The starting design, a 68-residue minibinder, lay against elongation factor P hydroxylase with its first and third helices facing the target. Every structure and outcome described here was computed, so any effect on binding is a prediction rather than a measurement.

Target sequence: MHQIADLISIFDSVFYQSHNTRLVKGDDEPIYLPANKTHGFNQIVFAHGFYASALHEIAHWLVAGNKRRELEDYGYWYCPDGRDKHQQAEFENVEIKPQAIEWLLSTAAGFDFNVSVDNLNGEQTCRFDFQARVHQQVLILLEQGVNARTHALLKALSDFYKTPWPLTAQQFNWHHPQELQNAV

Starting design: MDVREGFKEQSRRARAGEPPLPKSVLRRLLRDVKALIAEARASGSPDAEDLLDLYEHYKSKFWFILHR

A model of the two together, with the target as the first chain:
Amino acid sequence: MHQIADLISIFDSVFYQSHNTRLVKGDDEPIYLPANKTHGFNQIVFAHGFYASALHEIAHWLVAGNKRRELEDYGYWYCPDGRDKHQQAEFENVEIKPQAIEWLLSTAAGFDFNVSVDNLNGEQTCRFDFQARVHQQVLILLEQGVNARTHALLKALSDFYKTPWPLTAQQFNWHHPQELQNAV
Amino acid sequence: MDVREGFKEQSRRARAGEPPLPKSVLRRLLRDVKALIAEARASGSPDAEDLLDLYEHYKSKFWFILHR
């Protein structure tokens, strides 16, 4: 149902001519590579060939401003895993907006969204508390609007996968398990 | 080392698994971007918002080095 080749083709149709940017399957580690003398286009390289990984990297690109997109951006800087309490909190803070965009993309594609808090060898945090923060950001984006690149890709995904358009808050009807626990 | 070259060098080191640039250099790079933001705002340049995005991104990335 969700083929990486389709996502690459959809991404090309929206961004190859307009932004000189392509989605590229890589090996183990994600990276953003601006155009250079070897490749005449910018590359969003996602790891492992997973559909979710591609959406995750696209979401980070959609958040990134023009100056940031002029520079190579390697995904792991000295603490990819094993984060302490303060490092994990900082990781989660920077991930709220990209993962809210990822949730929008996933929903437009009819793909199941899961938050990414990747800290196997370090401080464990409540994923539901993090998802609640991401959910609030989704509601803000639906109310205030998304940037033009994000809107264009959401529309292209919705057209290809035949999902409802425009996106509405009812498609993100999520509740923290602790809140449901107290309802009855 | 200018801001662009500094960020590229630190990214190269991180990708290669090499020791990071000295903390004082990383702090100076962040201060230099803040100065560029101030200049852009003073001149009415549209670059100010993109420079702020750049600053916040590398502030977060450098945080993991500066507070380890």

The binder's first helix rested on the target's L71 and neighbouring aromatic loop residues Y74, W77 and Y78. Its third helix ran from the target's K67 and R68, which it met with aspartates, across that loop to a helix bearing Q87, E90 and F91. Each round of mutations was made on the best design so far and compared with it.

Round 1 combined F7A, L51V and F64W, and underperformed in silico. In the third helix, V51 settled against the target's K67, while W64 left E90 and reached Y76, W77, C79 and R83. In the first, A7 lost the phenylalanine's hold on the target's L71, and the binder's K8 and Q10 also disengaged. Loosening that helix may have outweighed the tryptophan's wider reach.

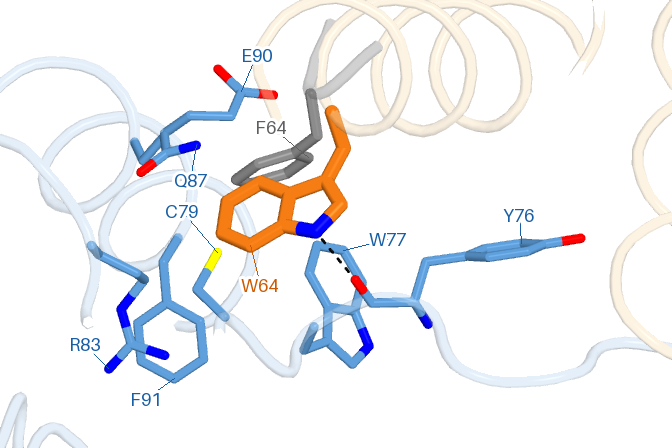
F64W among the target's Y76, W77, R83, Q87 and F91, with the old side chain gray, the new one orange and target residues blue. Each close-up shows one of several predicted models, with close polar atoms joined by dashes; some don't hold up in repeat predictions, and the text doesn't count them.

In round 2, Q10M alone underperformed the starting design in silico. This first-helix glutamine had lain against the target's W77 and hydrogen-bonded to Y78. Methionine, lacking an amide, kept neither contact, and the binder's E18 and F62 lost theirs to the same aromatic pair, which probably added to the cost.

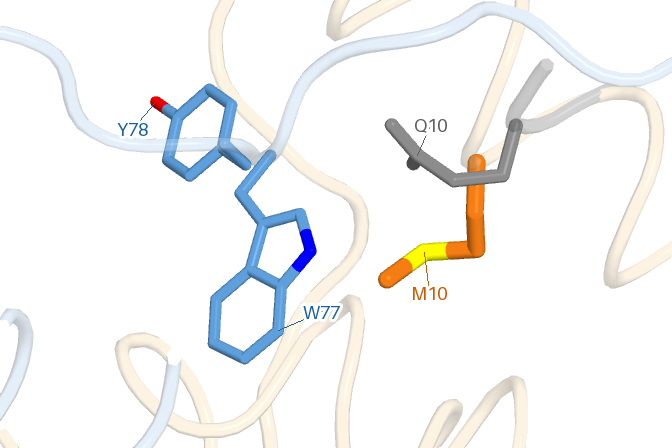
Q10M beside the target's W77 and Y78.

Round 3 brought P19V, D50V and L54I, which underperformed by a wide margin in silico and could not be placed reliably on the target. The binder's loop residue P19 had been peripheral, but D50 had hydrogen-bonded to the target's N66, and L54 had rested on K67 and R68. Valine cannot replace those bonds, and both β-branched newcomers may have suited the third helix poorly.

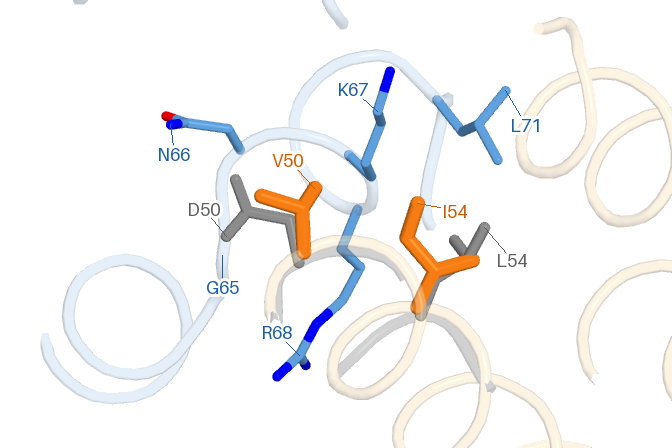
D50V and L54I laid onto the earlier pose, near the target's N66, K67 and R68.

E5D, in round 4, made no appreciable difference in silico. Neither acid at this first-helix position engaged the target steadily, although the binder's D47 and D50 lost some contact with the target's K67 and N66.

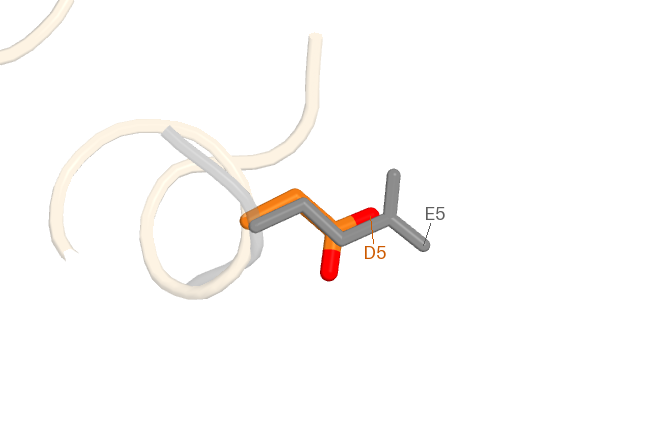
E5D, with no target residue close enough to be drawn.

With A14M, R15Q and D47W, round 5 underperformed badly in silico. The binder's M14 kept the target's W77 but lost Y78, and Q15 kept Y74 but lost I31 and the salt bridge to E72. W47 still touched the target's K67 without being able to pair with its charge. Lost charge pairing on both helices was a plausible cause.

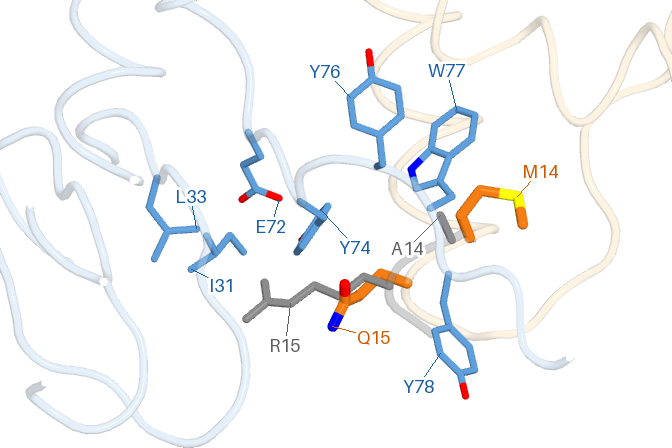
R15Q and A14M near the target's I31, E72, Y74, W77 and Y78.

Round 6 introduced D2S, S11T and K59R, and outperformed the starting design in silico. Position 2 stayed clear of the target. In the first helix, T11, a methyl group larger than serine, fitted against the target's E72 and Y74, while R59 in the third formed a new salt bridge with E90. Several contacts with the target's Y78 faded, but this became the best design so far.

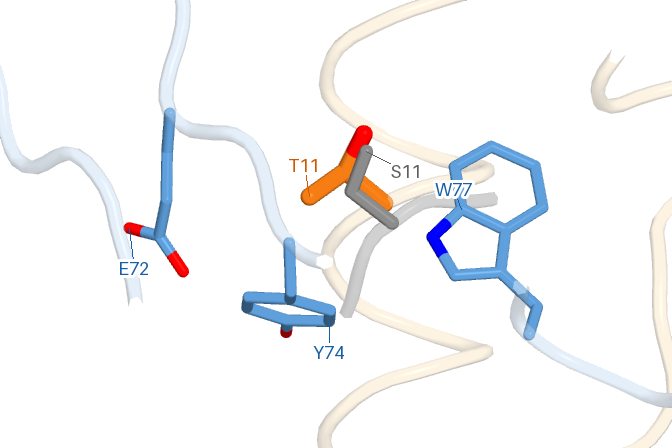
S11T beside the target's E72, Y74 and W77.

Round 7 reversed one of those mutations with R59K and performed about equally in silico. The salt bridge to the target's E90 disappeared, suggesting that the previous gain owed more to the other mutations, most plausibly S11T. R59 was retained.

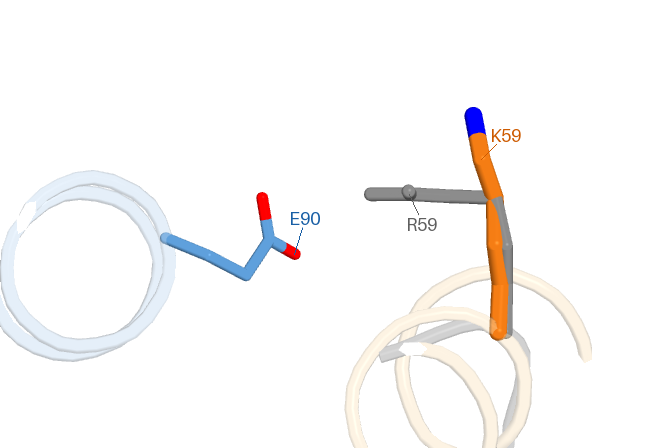
R59K near the target's E90.

R15I, L54E and K61L followed in round 8 and underperformed severely in silico. The binder's K61 had paired with the target's D73, hydrogen-bonded to the Y74 backbone and lain along W77. Leucine did none of this, and I15 likewise lost all of the arginine's contacts, while E54 kept the target's K67 but left R68. The acidic, aromatic loop seemed to suit long basic side chains, which offer both charge and a hydrocarbon stem.

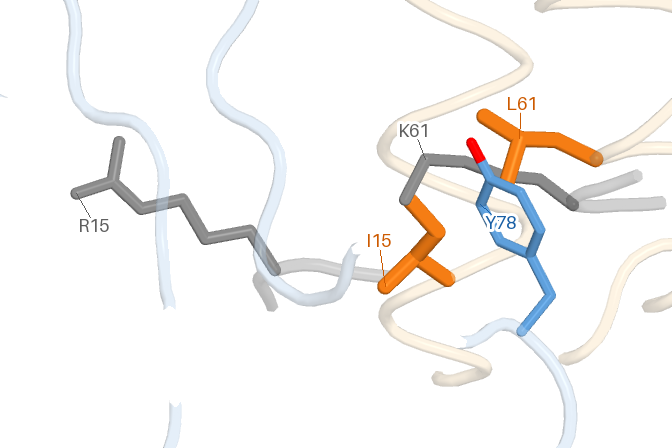
R15I and K61L with the target's Y78, the old binder laid onto the new pose.

In round 9, D50Q, D53H and H57D underperformed heavily in silico, leaving the binding mode uncertain. All three altered the third helix's polar face, where D50 had bonded to the target's N66, D53 to G65 and R68, and H57 to R68 and D73. An aspartate at position 57 may also have been repelled by the target's D73.

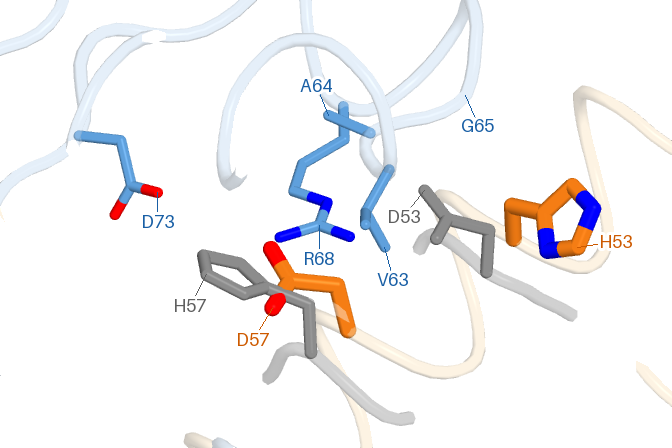
D53H and H57D laid onto the earlier pose, near the target's G65, R68 and D73.

The round 10 variant, Q10D, D53L and Y58M, also underperformed greatly in silico and found no dependable placement. Leucine could not reproduce D53's bonds to the target's G65 backbone and R68. The other mutations replaced side chains that had rested on the target's W77 and, for Y58, on L71, so the cause could not be narrowed down.

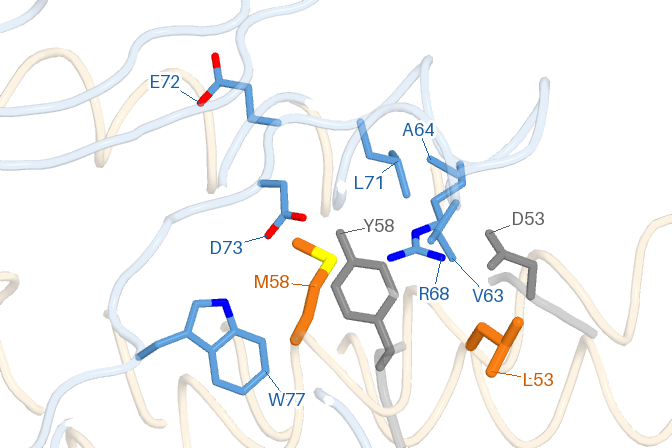
D53L and Y58M with the target's A64, R68, L71 and W77.

Round 11 reversed three charges through E18R, D47K and D50K, and underperformed sharply in silico, again without a trustworthy complex. The binder's E18 and D47 had by then had little or no contact, but D50 had remained bonded to the target's N66. Lysines at 47 and 50 probably brought repulsion from the target's K67 as well as removing those bonds.

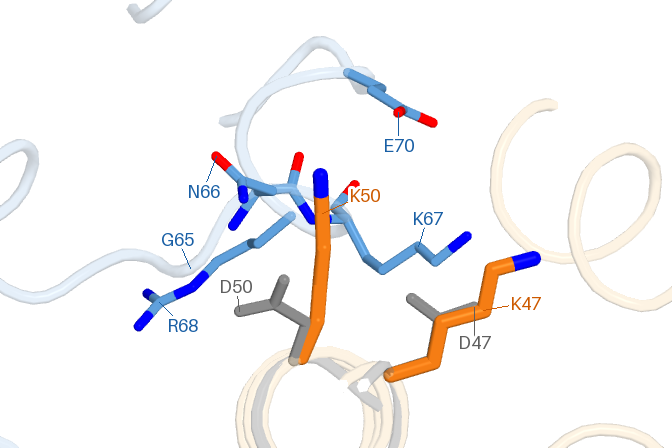
D50K and D47K laid onto the earlier pose, near the target's N66, K67 and R68.

R15F, H57S and K61F, in round 12, underperformed by a large margin in silico, and their orientation on the target was unresolved. Phenylalanine could not form the salt bridges of R15 and K61 to the target's E72 and D73, and serine was probably too short to replace H57. Aromatic neighbours on the target apparently offered too little in exchange.

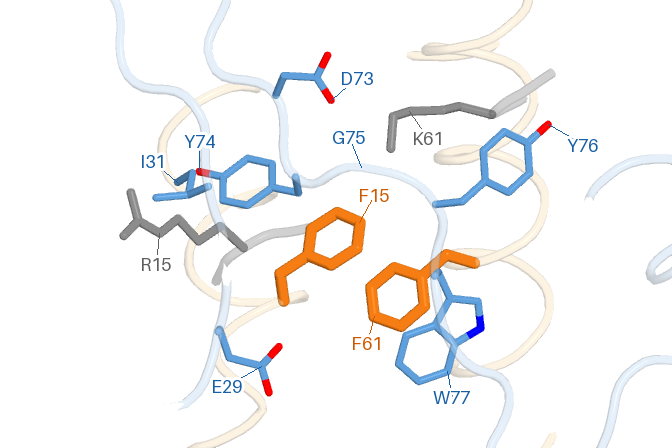
R15F and K61F with the target's I31, D73, Y74 and W77.

Round 13 made the single mutation D53E, which outperformed the round 6 design in silico and became the best design so far. The longer acid preserved the hydrogen bond to the target's G65 backbone and the salt bridge to R68. Nearby, the binder's D50 gained a bond to the K67 backbone, while H57 lost its bond to R68 and contacts around W77 shifted. The extra methylene may have let the helix seat better, though the contacts gave no clear explanation.

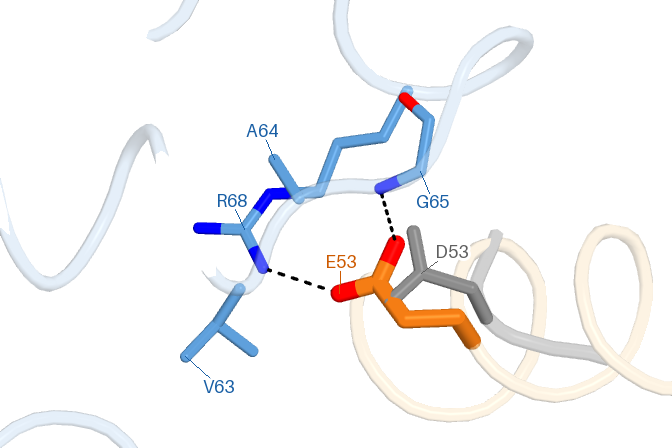
D53E beside the target's V63, A64, G65 and R68.

Round 14 combined L51D, E53N and Y58F, and outperformed that design in silico. The binder's D51 turned a nonpolar contact with the target's K67 into a salt bridge. N53 gave up pairing with R68 but hydrogen-bonded to the backbone of both V63 and G65, as suits an amide that can donate and accept. F58 stayed on the target's L71, joined by the binder's R4. All three mutations were carried forward, their separate shares unknown.

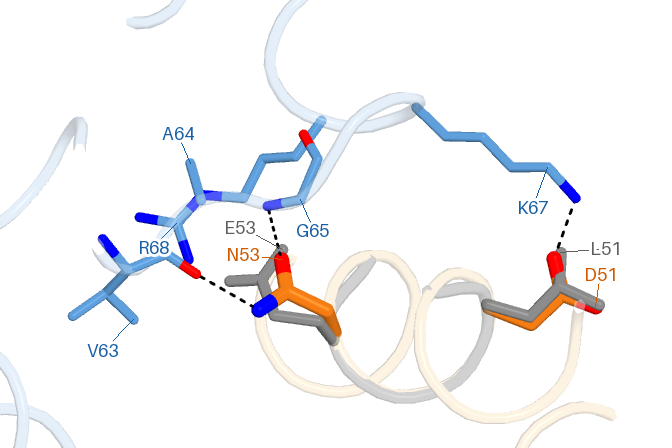
E53N and L51D near the target's V63, G65, K67 and R68.

A14M, D51N and F58Y left round 15 about level with the best design so far in silico, and were not kept. The binder's M14 added the target's W77 to its contact with Y74, N51 held K67 by a hydrogen bond, and Y58 still lay on L71. Unless the effects cancelled, neither the charge at 51 nor the absence of a hydroxyl at 58 was essential.

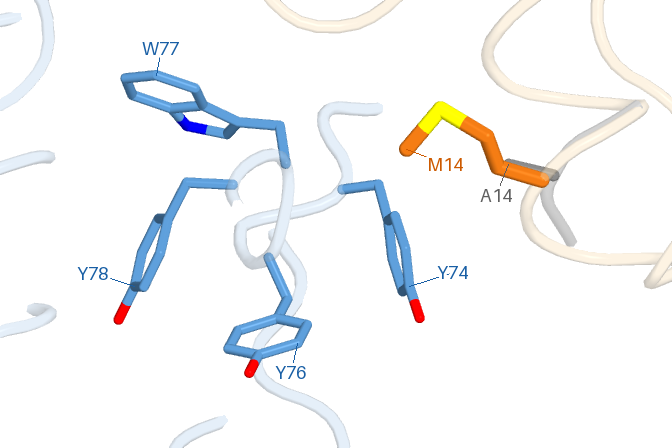
A14M beside the target's Y74, Y76, W77 and Y78.

In round 16, F7Y, Q10M and R59Y neither outperformed nor underperformed in silico, and were set aside. The binder's Y7 kept the target's L71 and hydrogen-bonded to the E72 backbone, while Y59 only grazed E90. Q10M may have mattered less than in round 2 because the glutamine had already lost its hold on the target's W77 and Y78.

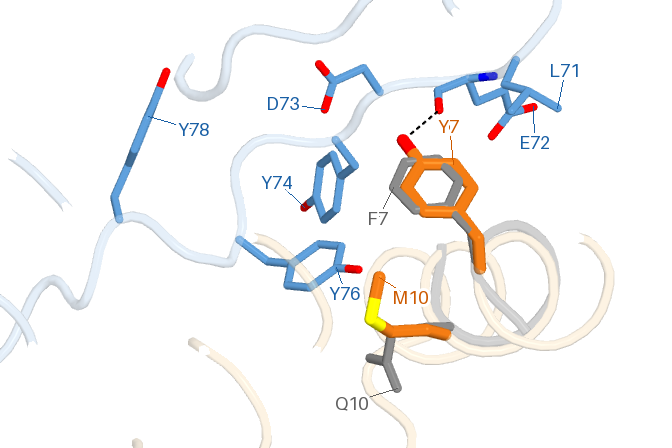
F7Y and Q10M near the target's L71, E72, Y74 and Y78.

The best design overall came from round 14. Carrying D2S, S11T, L51D, D53N, Y58F and K59R, it far outperformed the start in silico, with a confidently predicted interface.

Final design: MSVREGFKEQTRRARAGEPPLPKSVLRRLLRDVKALIAEARASGSPDAEDDLNLYEHFRSKFWFILHR

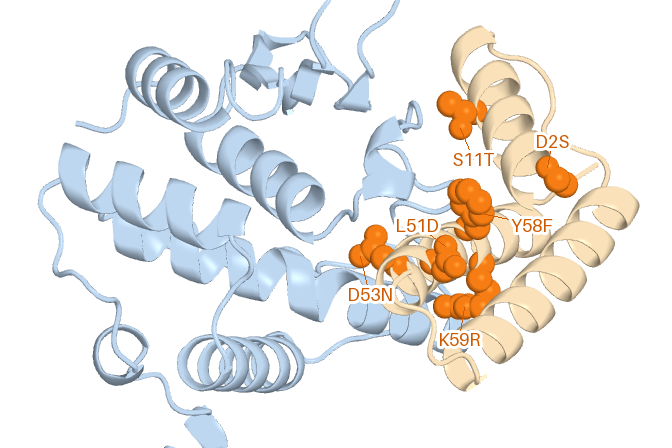
The whole final complex, with the target pale blue, the binder pale orange and side chains that differ from the start as orange spheres.

Against this target, the predictions favored a polar face along its V63 to R68 stretch: aspartate at binder positions 47 and 50, aspartate or asparagine at 51, and asparagine or glutamate at 53 to bond with the backbone, with L54 resting on the target's basic side chains. At the target's E72 and D73, they favored the binder's long, basic R15 and K61, supported by H57 and T11. The target's L71 was best covered by aromatic rings at binder positions 7 and 58. The binder's S60, W63 and F64 met the target's E90 helix in both the starting and final designs, though they were little tested, while position 59 tolerated change.

The poorest predictions came from variants that put lysines opposite the target's K67, placed hydrophobic residues at binder positions 50 or 53, replaced H57, or removed the charges at 15 and 61. Those mutations always came in groups, so they are best treated as patterns to avoid rather than individually established penalties.